# Editing an antibody against a Ligilactobacillus cold-shock protein

The target is a cold-shock protein from an unclassified Ligilactobacillus, possibly one domain of it: MEGTVHFFDDKKGYGFITPDKAADDVFVHFTAIKERELRRLMVGQRVTFQVMEGHRGFQAINVRLIGENPLESDNDC

The starting antibody Fv, numbered sequentially along its heavy (H:) and light (L:) chains, is: VH: EVQLVESGGGLVQPGGSLRLSCAASGFSVNNFRIHWVRQSPGKGLEWVARIRASDGTIRYADSVKGRFTISADTSKNTAYLQMNSLRAEDTAIYYCSRSFPLEVTTFAYWGQGTLVTVSS VL: DIQMTQSPILLSASVGDRVTITCRASQDIKDKLAWYQQRTNGSPRLLIYSASYLQSGVPSRFSGSRSGTDFTLTISSLQPEDEADYYCQQGLKSPLTFGAGTKVEIK

The two are predicted to dock like this:
Amino acid sequence: MEGTVHFFDDKKGYGFITPDKAADDVFVHFTAIKERELRRLMVGQRVTFQVMEGHRGFQAINVRLIGENPLESDNDC
Amino acid sequence: EVQLVESGGGLVQPGGSLRLSCAASGFSVNNFRIHWVRQSPGKGLEWVARIRASDGTIRYADSVKGRFTISADTSKNTAYLQMNSLRAEDTAIYYCSRSFPLEVTTFAYWGQGTLVTVSS
Amino acid sequence: DIQMTQSPILLSASVGDRVTITCRASQDIKDKLAWYQQRTNGSPRLLIYSASYLQSGVPSRFSGSRSGTDFTLTISSLQPEDEADYYCQQGLKSPLTFGAGTKVEIK
């Protein structure tokens, strides 16, 4: 499914994704990001992910970036 | 896992041509900028070119404008650097890199590079 | 074009020493400064982005700071595997430009 990063705490390494087609935000930990160069996500980042029922409820897994953050699309470099 | 593999380097005479390839996996080349950066003993690390395939926008360093052409083939998930009218000062290791989502003008992805030697 | 001036060109230090490398931009680049490490026969490796953010997988002994157009990479306690060349790079304006590098040697 697709969604947008709503919040991410860089120090604690977790945040929430707002799914395009669901009512509730989904918890994401940085270890779910399928790109080991990333230990955080930017607010507004577009992602694909799956939802898994974990020990403490639903969480995102296999989180992948769809593209560049839309806020950076005007960067000339 | 994001990976980029450079290939196509070799020995060529001045005035010659080479085409470098940047084979990407773990992402689509249509969705991120791809940059070429080169490294030589004389000039160190030097940004060469970038392409944003989604809208077709391209940028070149002044030292390569008119001689080099960057392109991408989305169906092969590969970017290319066509190098024409090669000069001795183009001798370098050439790297390709995807834009880094946390700072799009920073290079977080580096392969082993491909060596281009331009010599008589 | 924005020139990036690194100093020193060569630094020789002992294991355990605090090492400081500086980079000056010829004009304001805000926080758009990256630091790279390159070991002998290796490719560049991102250490620090946006002046002060530690890249994933980089040891916490590395840190970066900014004062105006002056930028500093610090290694708090030099280790043998830190013997390498170090480069800064500005990311504010095209063409993206790099410093000439600093070689760090172990005594």
């Amino acid at each position: 499914m697709e969604g947008t990063v709503h919040f991410f705490d860089d120090k604690k390494g977790y945040g929430f994704i707002t799914p395009d087609k669901a009512a509730d935000d989904v918890f994401v930990h940085f270890t779910a990001i399928k790109e080991r160069e990333l230990r955080r996500l930017m607010v507004g980042q577009r992602v694909t992910f799956q939802v898994m029922e974990g020990h403490r409820g639903f969480q995102a897994i296999n989180v992948r970036l769809i593209g560049e953050n839309p806020l950076e699309s005007d960067n000339d470099c | 896992e994001v990976q980029l593999v450079e290939s196509g380097g070799g020995l060529v005479q001045p005035g010659g041509s080479l085409r470098l390839s940047c084979a990407a996996s773990g992402f689509s080349v249509n969705n991120f900028r791809i940059h070429w950066v080169r490294q030589s003993p004389g000039k160190g690390l030097e940004w060469v070119a970038r392409i944003r395939a989604s809208d077709g926008t391209i940028r070149y360093a002044d030292s390569v404008k008119g001689r080099f052409t960057i392109s991408a083939d989305t169906s092969k998930n590969t970017a290319y650097l066509q190098m024409n009218s090669l000069r001795a000062e183009d001798t370098a290791i050439y790297y390709c890199s995807r834009s880094f989502p946390l700072e799009v003008t920073t290079f977080a992805y580096w392969g082993q590079g491909t060596l281009v030697t331009v010599s008589s | 074009d924005i020139q990036m001036t690194q100093s020193p060109i060569l630094l020789s230090a002992s294991v355990g020493d605090r090492v400081t490398i500086t980079c000056r931009a010829s004009q304001d680049i805000k926080d758009k400064l990256a630091w790279y490490q390159q070991r002998t026969n290796g490719s560049p490796r991102l250490l620090i982005y946006s002046a002060s953010y530690l890249q994933s997988g980089v040891p916490s002994r590395f840190s970066g700071s900014r004062s105006g157009t002056d930028f500093t990479l610090t290694i708090s306690s030099l280790q043998p595997e830190d013997e390498a060349d170090y480069y800064c790079q500005q990311g504010l304006k095209s063409p993206l430009t790099f410093g000439a590098g600093t070689k760090v040697e172990i005594k």

Every structure and binding effect described here comes from computation, not from measurement.

## Trial 1

With lysine in place of H:Arg98, aspartate in place of H:Ser99 and isoleucine in place of L:Tyr49, the design is predicted to bind far worse. Originally, H:Arg98 in CDR-H3 forms a salt bridge with target Glu35, H:Ser99 hydrogen-bonds to target Glu68, and the framework residue L:Tyr49 hydrogen-bonds to target Arg40. The variant has no reliable pose. Aspartate might repel Glu68, and isoleucine has no hydroxyl, but the effects cannot be separated.

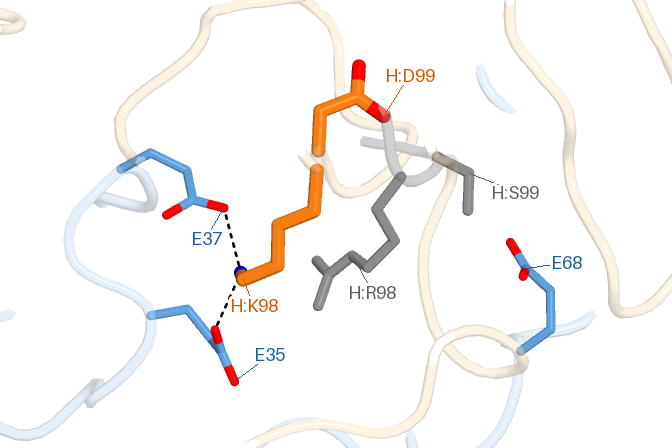
Lysine at H:98 and aspartate at H:99 with target Glu35, Glu37 and Glu68; in close-ups, old side chains are gray, new ones orange and target residues blue. The close-ups each come from a single predicted structure, whose polar contacts are dashed; the text follows the consensus of the predictions, so the two can differ.

## Trial 2

Glutamine in place of H:Arg98, threonine in place of H:Phe100 and aspartate in place of L:Ser56 lower predicted affinity. The salt bridge to target Glu35 and the phenylalanine's packing against target Leu38 both disappear. In CDR-L2, serine bonds to the backbone of target Arg36 and rests against Glu37 and Arg39, whereas aspartate only grazes Arg36. The pose shifts, and the new contacts it brings apparently fail to compensate.

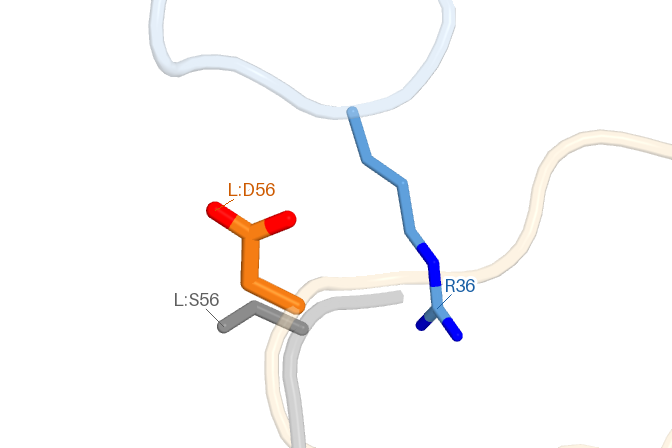
Aspartate at L:56 with target Arg36, the old binder overlaid on the new pose.

## Trial 3

Aspartate in place of L:Gln55 makes computed binding go down. This CDR-L2 position trades a hydrogen bond to the backbone of target Glu37 for a salt bridge with target Arg36. Meanwhile, H:Glu1 loses its own bridge to Arg36, and H:Val2 and H:Tyr109 stop packing against target Glu35. The new charge pair seems to displace existing contacts rather than add to them.

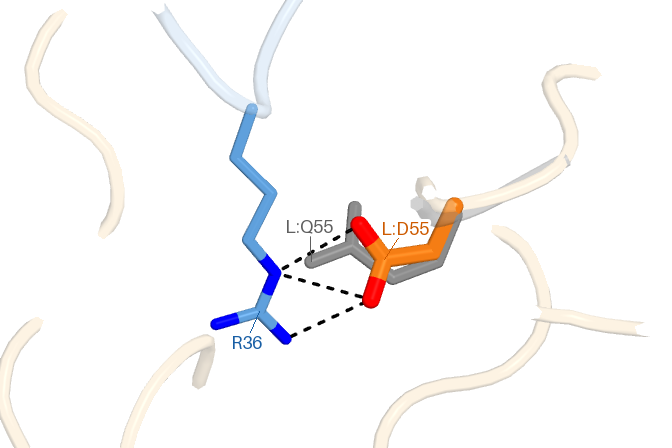
Aspartate at L:55 with target Arg36, the old binder overlaid on the new pose.

## Trial 4

With methionine in place of L:Ser94, the design is expected to be a weaker binder. The CDR-L3 serine only brushes target Cys77, while methionine packs against target Asp74 and Asp76 and bonds to Asp76 through its backbone. However, H:Arg33 and H:Arg50 lose hydrogen bonds to the backbone of this target tail. Drawing the tail into a different arrangement may cost more than it gains.

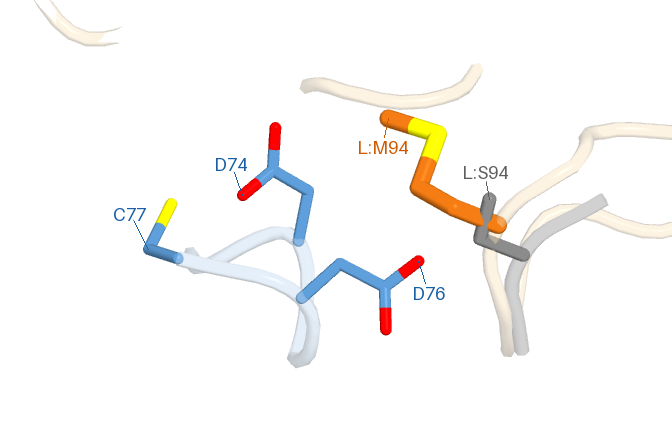
Methionine at L:94 with target Asp74, Asp76 and Cys77.

## Trial 5

Predicted affinity is much lower with lysine in place of H:Arg33, asparagine in place of L:Tyr49 and phenylalanine in place of L:Tyr53. H:Arg33 is a hub in CDR-H1, pairing with target Glu68 and bonding to the backbone of target Glu72, Asn75 and Cys77. Both tyrosines contact target Arg40. With two parts of the interface altered and no dependable pose, the cause stays open.

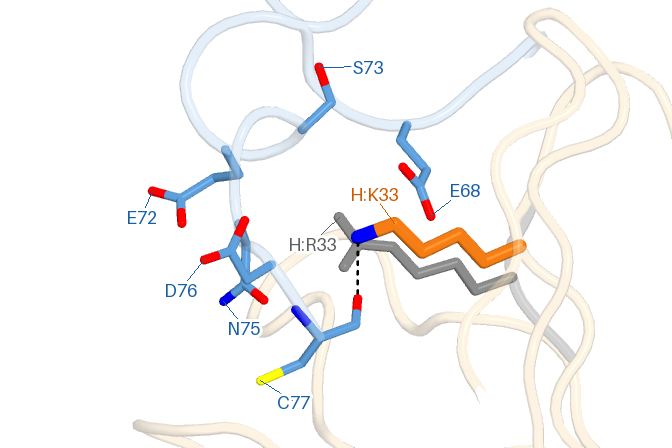
Lysine at H:33 with target Glu68, Glu72, Asn75 and Cys77.

## Trial 6

Leucine in place of H:Arg98, aspartate in place of L:Tyr49 and leucine in place of L:Ser94 leave the design far less likely to bind, by the model. No convincing complex emerges. Leucine cannot reproduce the salt bridge to target Glu35. Aspartate complements the charge of target Arg40, but may be too short to reach it as tyrosine does. L:Ser94 has little contact to lose.

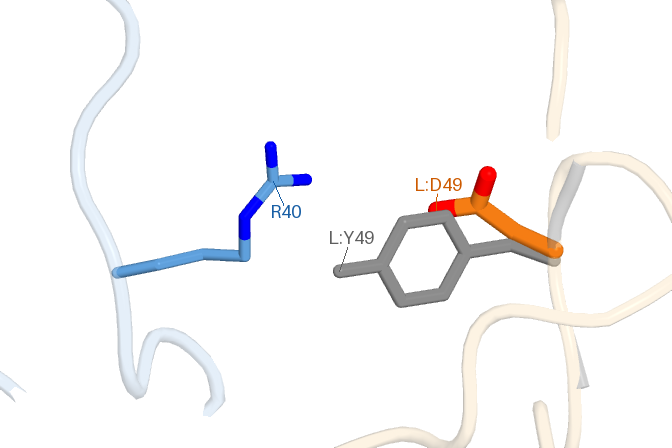
Aspartate at L:49 with target Arg40, the variant overlaid on the earlier design's pose.

## Trial 7

Leucine in place of H:Arg52 leaves computed binding about the same. The CDR-H2 arginine hydrogen-bonds to the backbone of target Ser73, whereas leucine just skims target Glu68. The Ser73 bond therefore looks dispensable, perhaps because water can satisfy that backbone equally well. The starting design remains the running best.

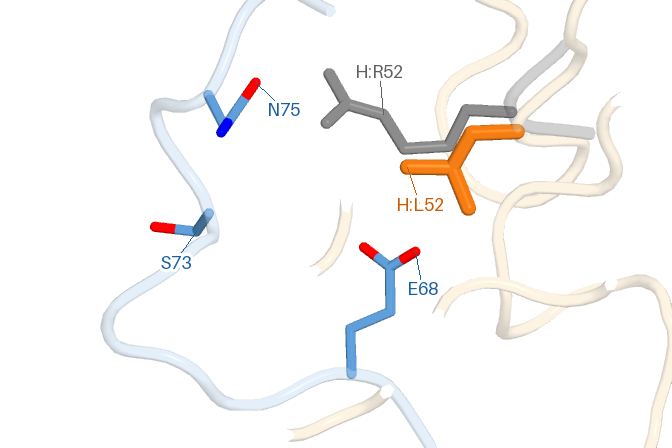
Leucine at H:52 with target Glu68, Ser73 and Asn75.

## Trial 8

Asparagine in place of H:Phe100 is predicted to bind much worse. The CDR-H3 phenylalanine packs against target Leu38, and without it the model cannot settle on a pose. Since this edit stands alone, it is good evidence that the position matters. A small polar amide is probably a poor cover for a hydrophobic leucine.

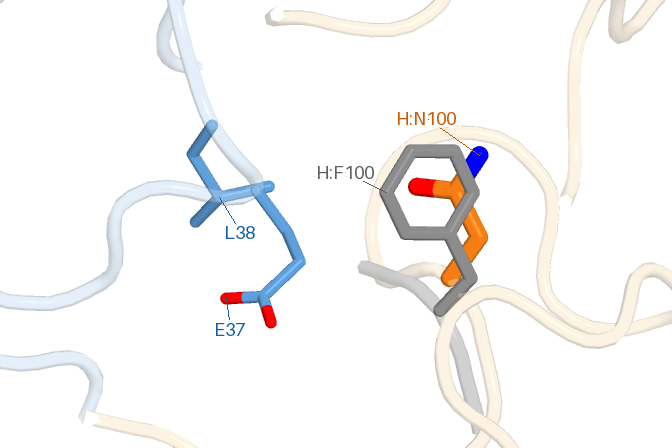
Asparagine at H:100 with target Glu37 and Leu38, the variant overlaid on the earlier design's pose.

## Trial 9

Computed binding drops sharply with glutamate in place of H:Thr105. The CDR-H3 threonine sits against target Cys77, and the variant yields no trustworthy pose. Glutamate brings both length and negative charge toward a tail that already carries Asp74 and Asp76, so crowding or repulsion could be responsible.

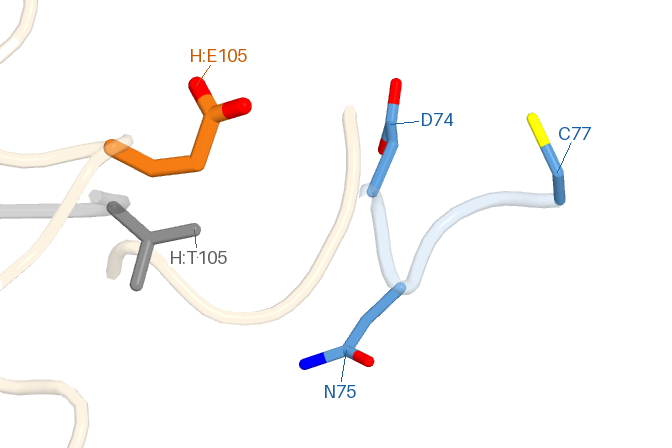
Glutamate at H:105 with target Asp74, Asn75 and Cys77.

## Trial 10

With alanine in place of H:Gly26, glycine in place of H:Thr105 and lysine in place of L:Leu92, the design is predicted to bind better. H:26 makes no steady contact before or after, L:92 stays at the fringe of target Cys77, and H:105 goes from packing against Cys77 to hardly meeting it. These contacts do not explain the gain. Extra room or positive charge near the acidic tail might help, but no edit is isolated. All three carry forward in the new running best.

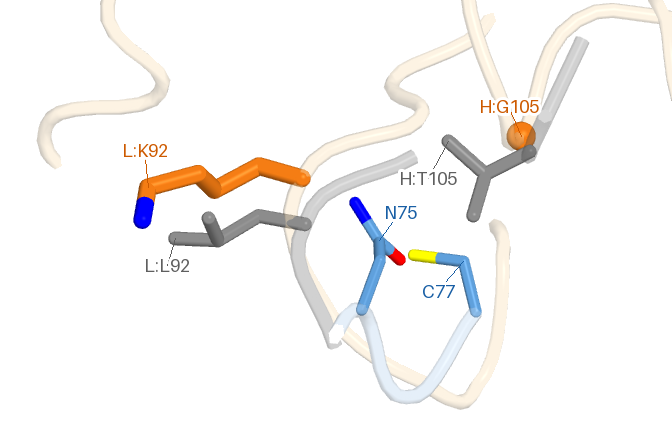
Glycine at H:105 and lysine at L:92 with target Asn75 and Cys77.

## Trial 11

Leucine in place of H:Phe32, methionine in place of H:Arg33 and phenylalanine in place of L:Tyr49 give a far weaker expected binder. In the running best, H:Phe32 lies along target Leu65 through Glu68, H:Arg33 holds Glu68 and the tail, and L:Tyr49 only grazes target Arg40. The variant cannot be placed with confidence. Losing the aromatic surface and positive charge in CDR-H1 is a plausible, unproven cause.

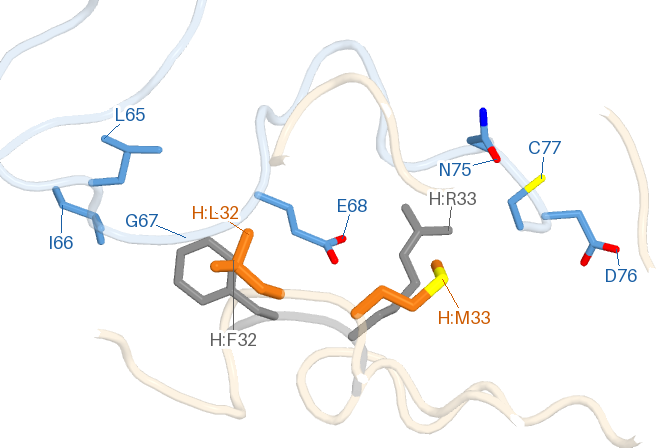
Methionine at H:33 and leucine at H:32 with target Leu65 through Glu68 and Asn75 through Cys77, the variant overlaid on the earlier design's pose.

## Trial 12

Predicted affinity is essentially unchanged with arginine in place of L:Tyr53. The CDR-L2 tyrosine packs against target Arg40. Arginine reaches target Asp10 for a salt bridge, but also puts its positive charge near Arg40. Attraction and repulsion may roughly cancel, and the edit is not kept.

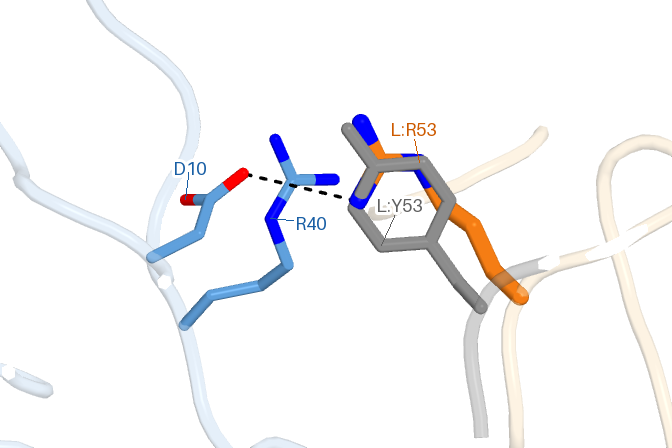
Arginine at L:53 with target Asp10 and Arg40.

## Trial 13

Alanine in place of L:Ser56 makes computed binding go up. The hydrogen bond to the backbone of target Arg36 disappears, while packing against target Glu37 and Arg39 remains. Perhaps that bond does not repay the cost of stripping water from the hydroxyl, and a small nonpolar group fits better. The alanine joins the running best.

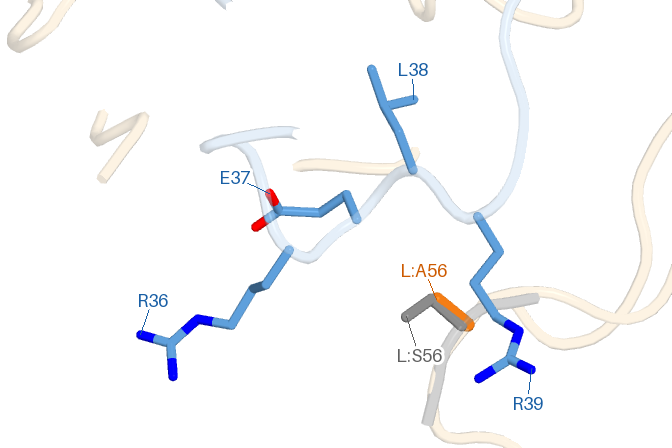
Alanine at L:56 with target Arg36 through Arg39.

## Trial 14

The design is much less likely to bind, by the model, with phenylalanine in place of H:Asn31, glycine in place of H:Arg33 and arginine in place of L:Ser94. Both CDR-H1 positions keep their backbone bonds to target Glu68. However, H:31 loses its bond to target Ile66, and H:33 loses its salt bridge and hold on the tail. The new arginine scarcely reaches target Cys77, while H:Arg50 and H:Arg59 lose bonds to target Asp76. A loosened tail may explain much of the drop.

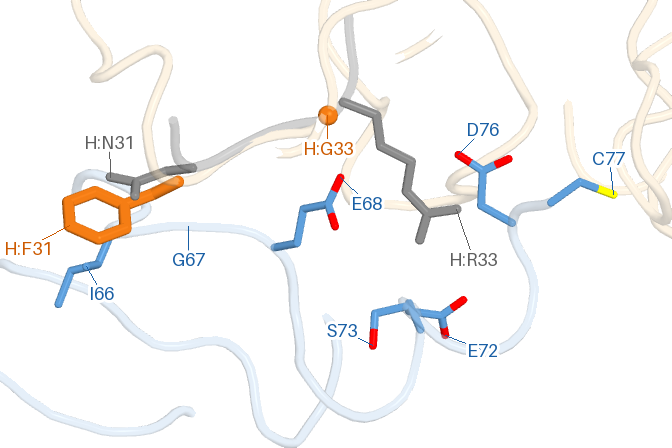
Glycine at H:33 and phenylalanine at H:31 with target Ile66, Glu68, Asp76 and Cys77.

## Trial 15

Histidine in place of H:Tyr109 makes predicted affinity far lower. The CDR-H3 tyrosine hydrogen-bonds to target Glu35 and packs against both Glu35 and Glu37. The shorter histidine engages only Glu37. Further away, H:Asn31 loses its bonds to target Ile66 and Glu68, and H:Pro101 leaves target Leu38. This suggests that tyrosine's reach helps seat the wider interface.

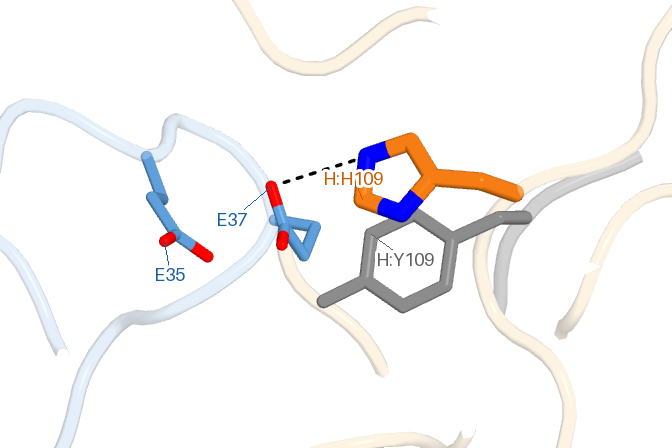
Histidine at H:109 with target Glu35 and Glu37.

## Trial 16

With lysine in place of H:Arg33, leucine in place of L:Tyr49 and glutamine in place of L:Ser94, computed binding falls steeply. Lysine reproduces the arginine's contacts, and glutamine packs more closely against target Asp76 and Cys77 than serine does. Leucine, though, cannot make the hydrogen bond to target Arg40. H:Arg50 also releases Cys77 while gaining a salt bridge to Asp76. The lost tyrosine is a suspect, but so is the rearranged tail.

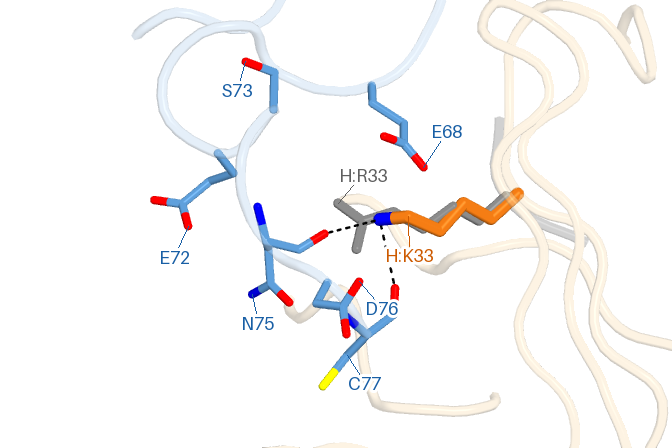
Lysine at H:33 with target Glu68, Asn75 and Cys77.

## Trial 17

Arginine in place of H:Gly105, histidine in place of L:Tyr49 and threonine in place of L:Gly91 are together predicted to bind far worse. Both glycines lie just within reach of target Cys77, and the tyrosine bonds to target Arg40. No credible pose is found. Arginine and glutamate both accompany large losses at H:105, which hints at a size limit, although the other edits here cloud that reading.

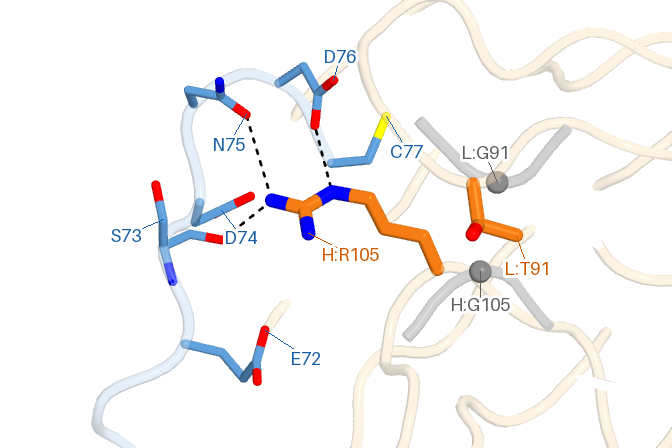
Arginine at H:105 and threonine at L:91 with target Glu72 through Cys77.

## Trial 18

A much weaker binder is expected with tryptophan in place of H:Phe32, leucine in place of H:Phe100 and phenylalanine in place of H:Leu102. H:32 trades target Ile66 for Leu65. H:100 now hardly meets target Leu38, and H:102 leaves it while keeping Arg40 and Met42. H:Ser99 also loses its bond to target Glu68. All the new side chains are hydrophobic, so shape appears to matter as well as chemistry.

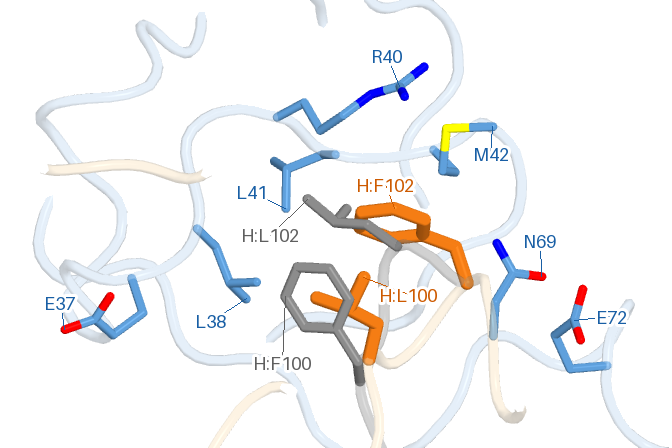
Phenylalanine at H:102 and leucine at H:100 with target Leu38, Arg40 and Met42.

## What the target wants

The best design is the one from trial 13, with H:Ala26, H:Gly105, L:Lys92 and L:Ala56. It is predicted to bind far better than the start, with moderate confidence in the modelled interface.

Its sequence is: VH: EVQLVESGGGLVQPGGSLRLSCAASAFSVNNFRIHWVRQSPGKGLEWVARIRASDGTIRYADSVKGRFTISADTSKNTAYLQMNSLRAEDTAIYYCSRSFPLEVGTFAYWGQGTLVTVSS VL: DIQMTQSPILLSASVGDRVTITCRASQDIKDKLAWYQQRTNGSPRLLIYSASYLQAGVPSRFSGSRSGTDFTLTISSLQPEDEADYYCQQGKKSPLTFGAGTKVEIK

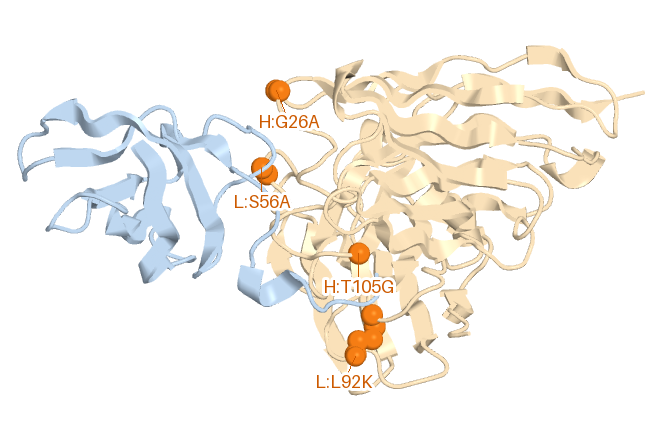
The final complex, with the target pale blue, the binder pale orange and side chains that differ from the start as orange spheres.

The predictions favor a fitted hydrophobic cover for target Leu38, made from H:Phe100, H:Pro101 and H:Leu102, and the long reach of H:Tyr109 to target Glu35. H:Phe100 and H:Tyr109 have the clearest support, from edits made alone.

They also favor keeping positive partners for the target's acids: H:Arg98 for Glu35, H:Arg33 for Glu68 and H:Arg59 for Asp76, with H:Arg50 holding the tail's backbone. H:Asn31 and H:Phe32 line target Ile66 through Glu68, and L:Tyr49 meets target Arg40. Support here is less direct, since these residues are changed only in combinations or not at all.

Small side chains look best at L:56 and probably H:105, while H:52 and L:53 each tolerate a very different residue. The predictions argue against a small polar group facing Leu38, glutamate or other bulk beside Cys77, and new contacts, as at L:55 and L:94, that come at the expense of existing ones.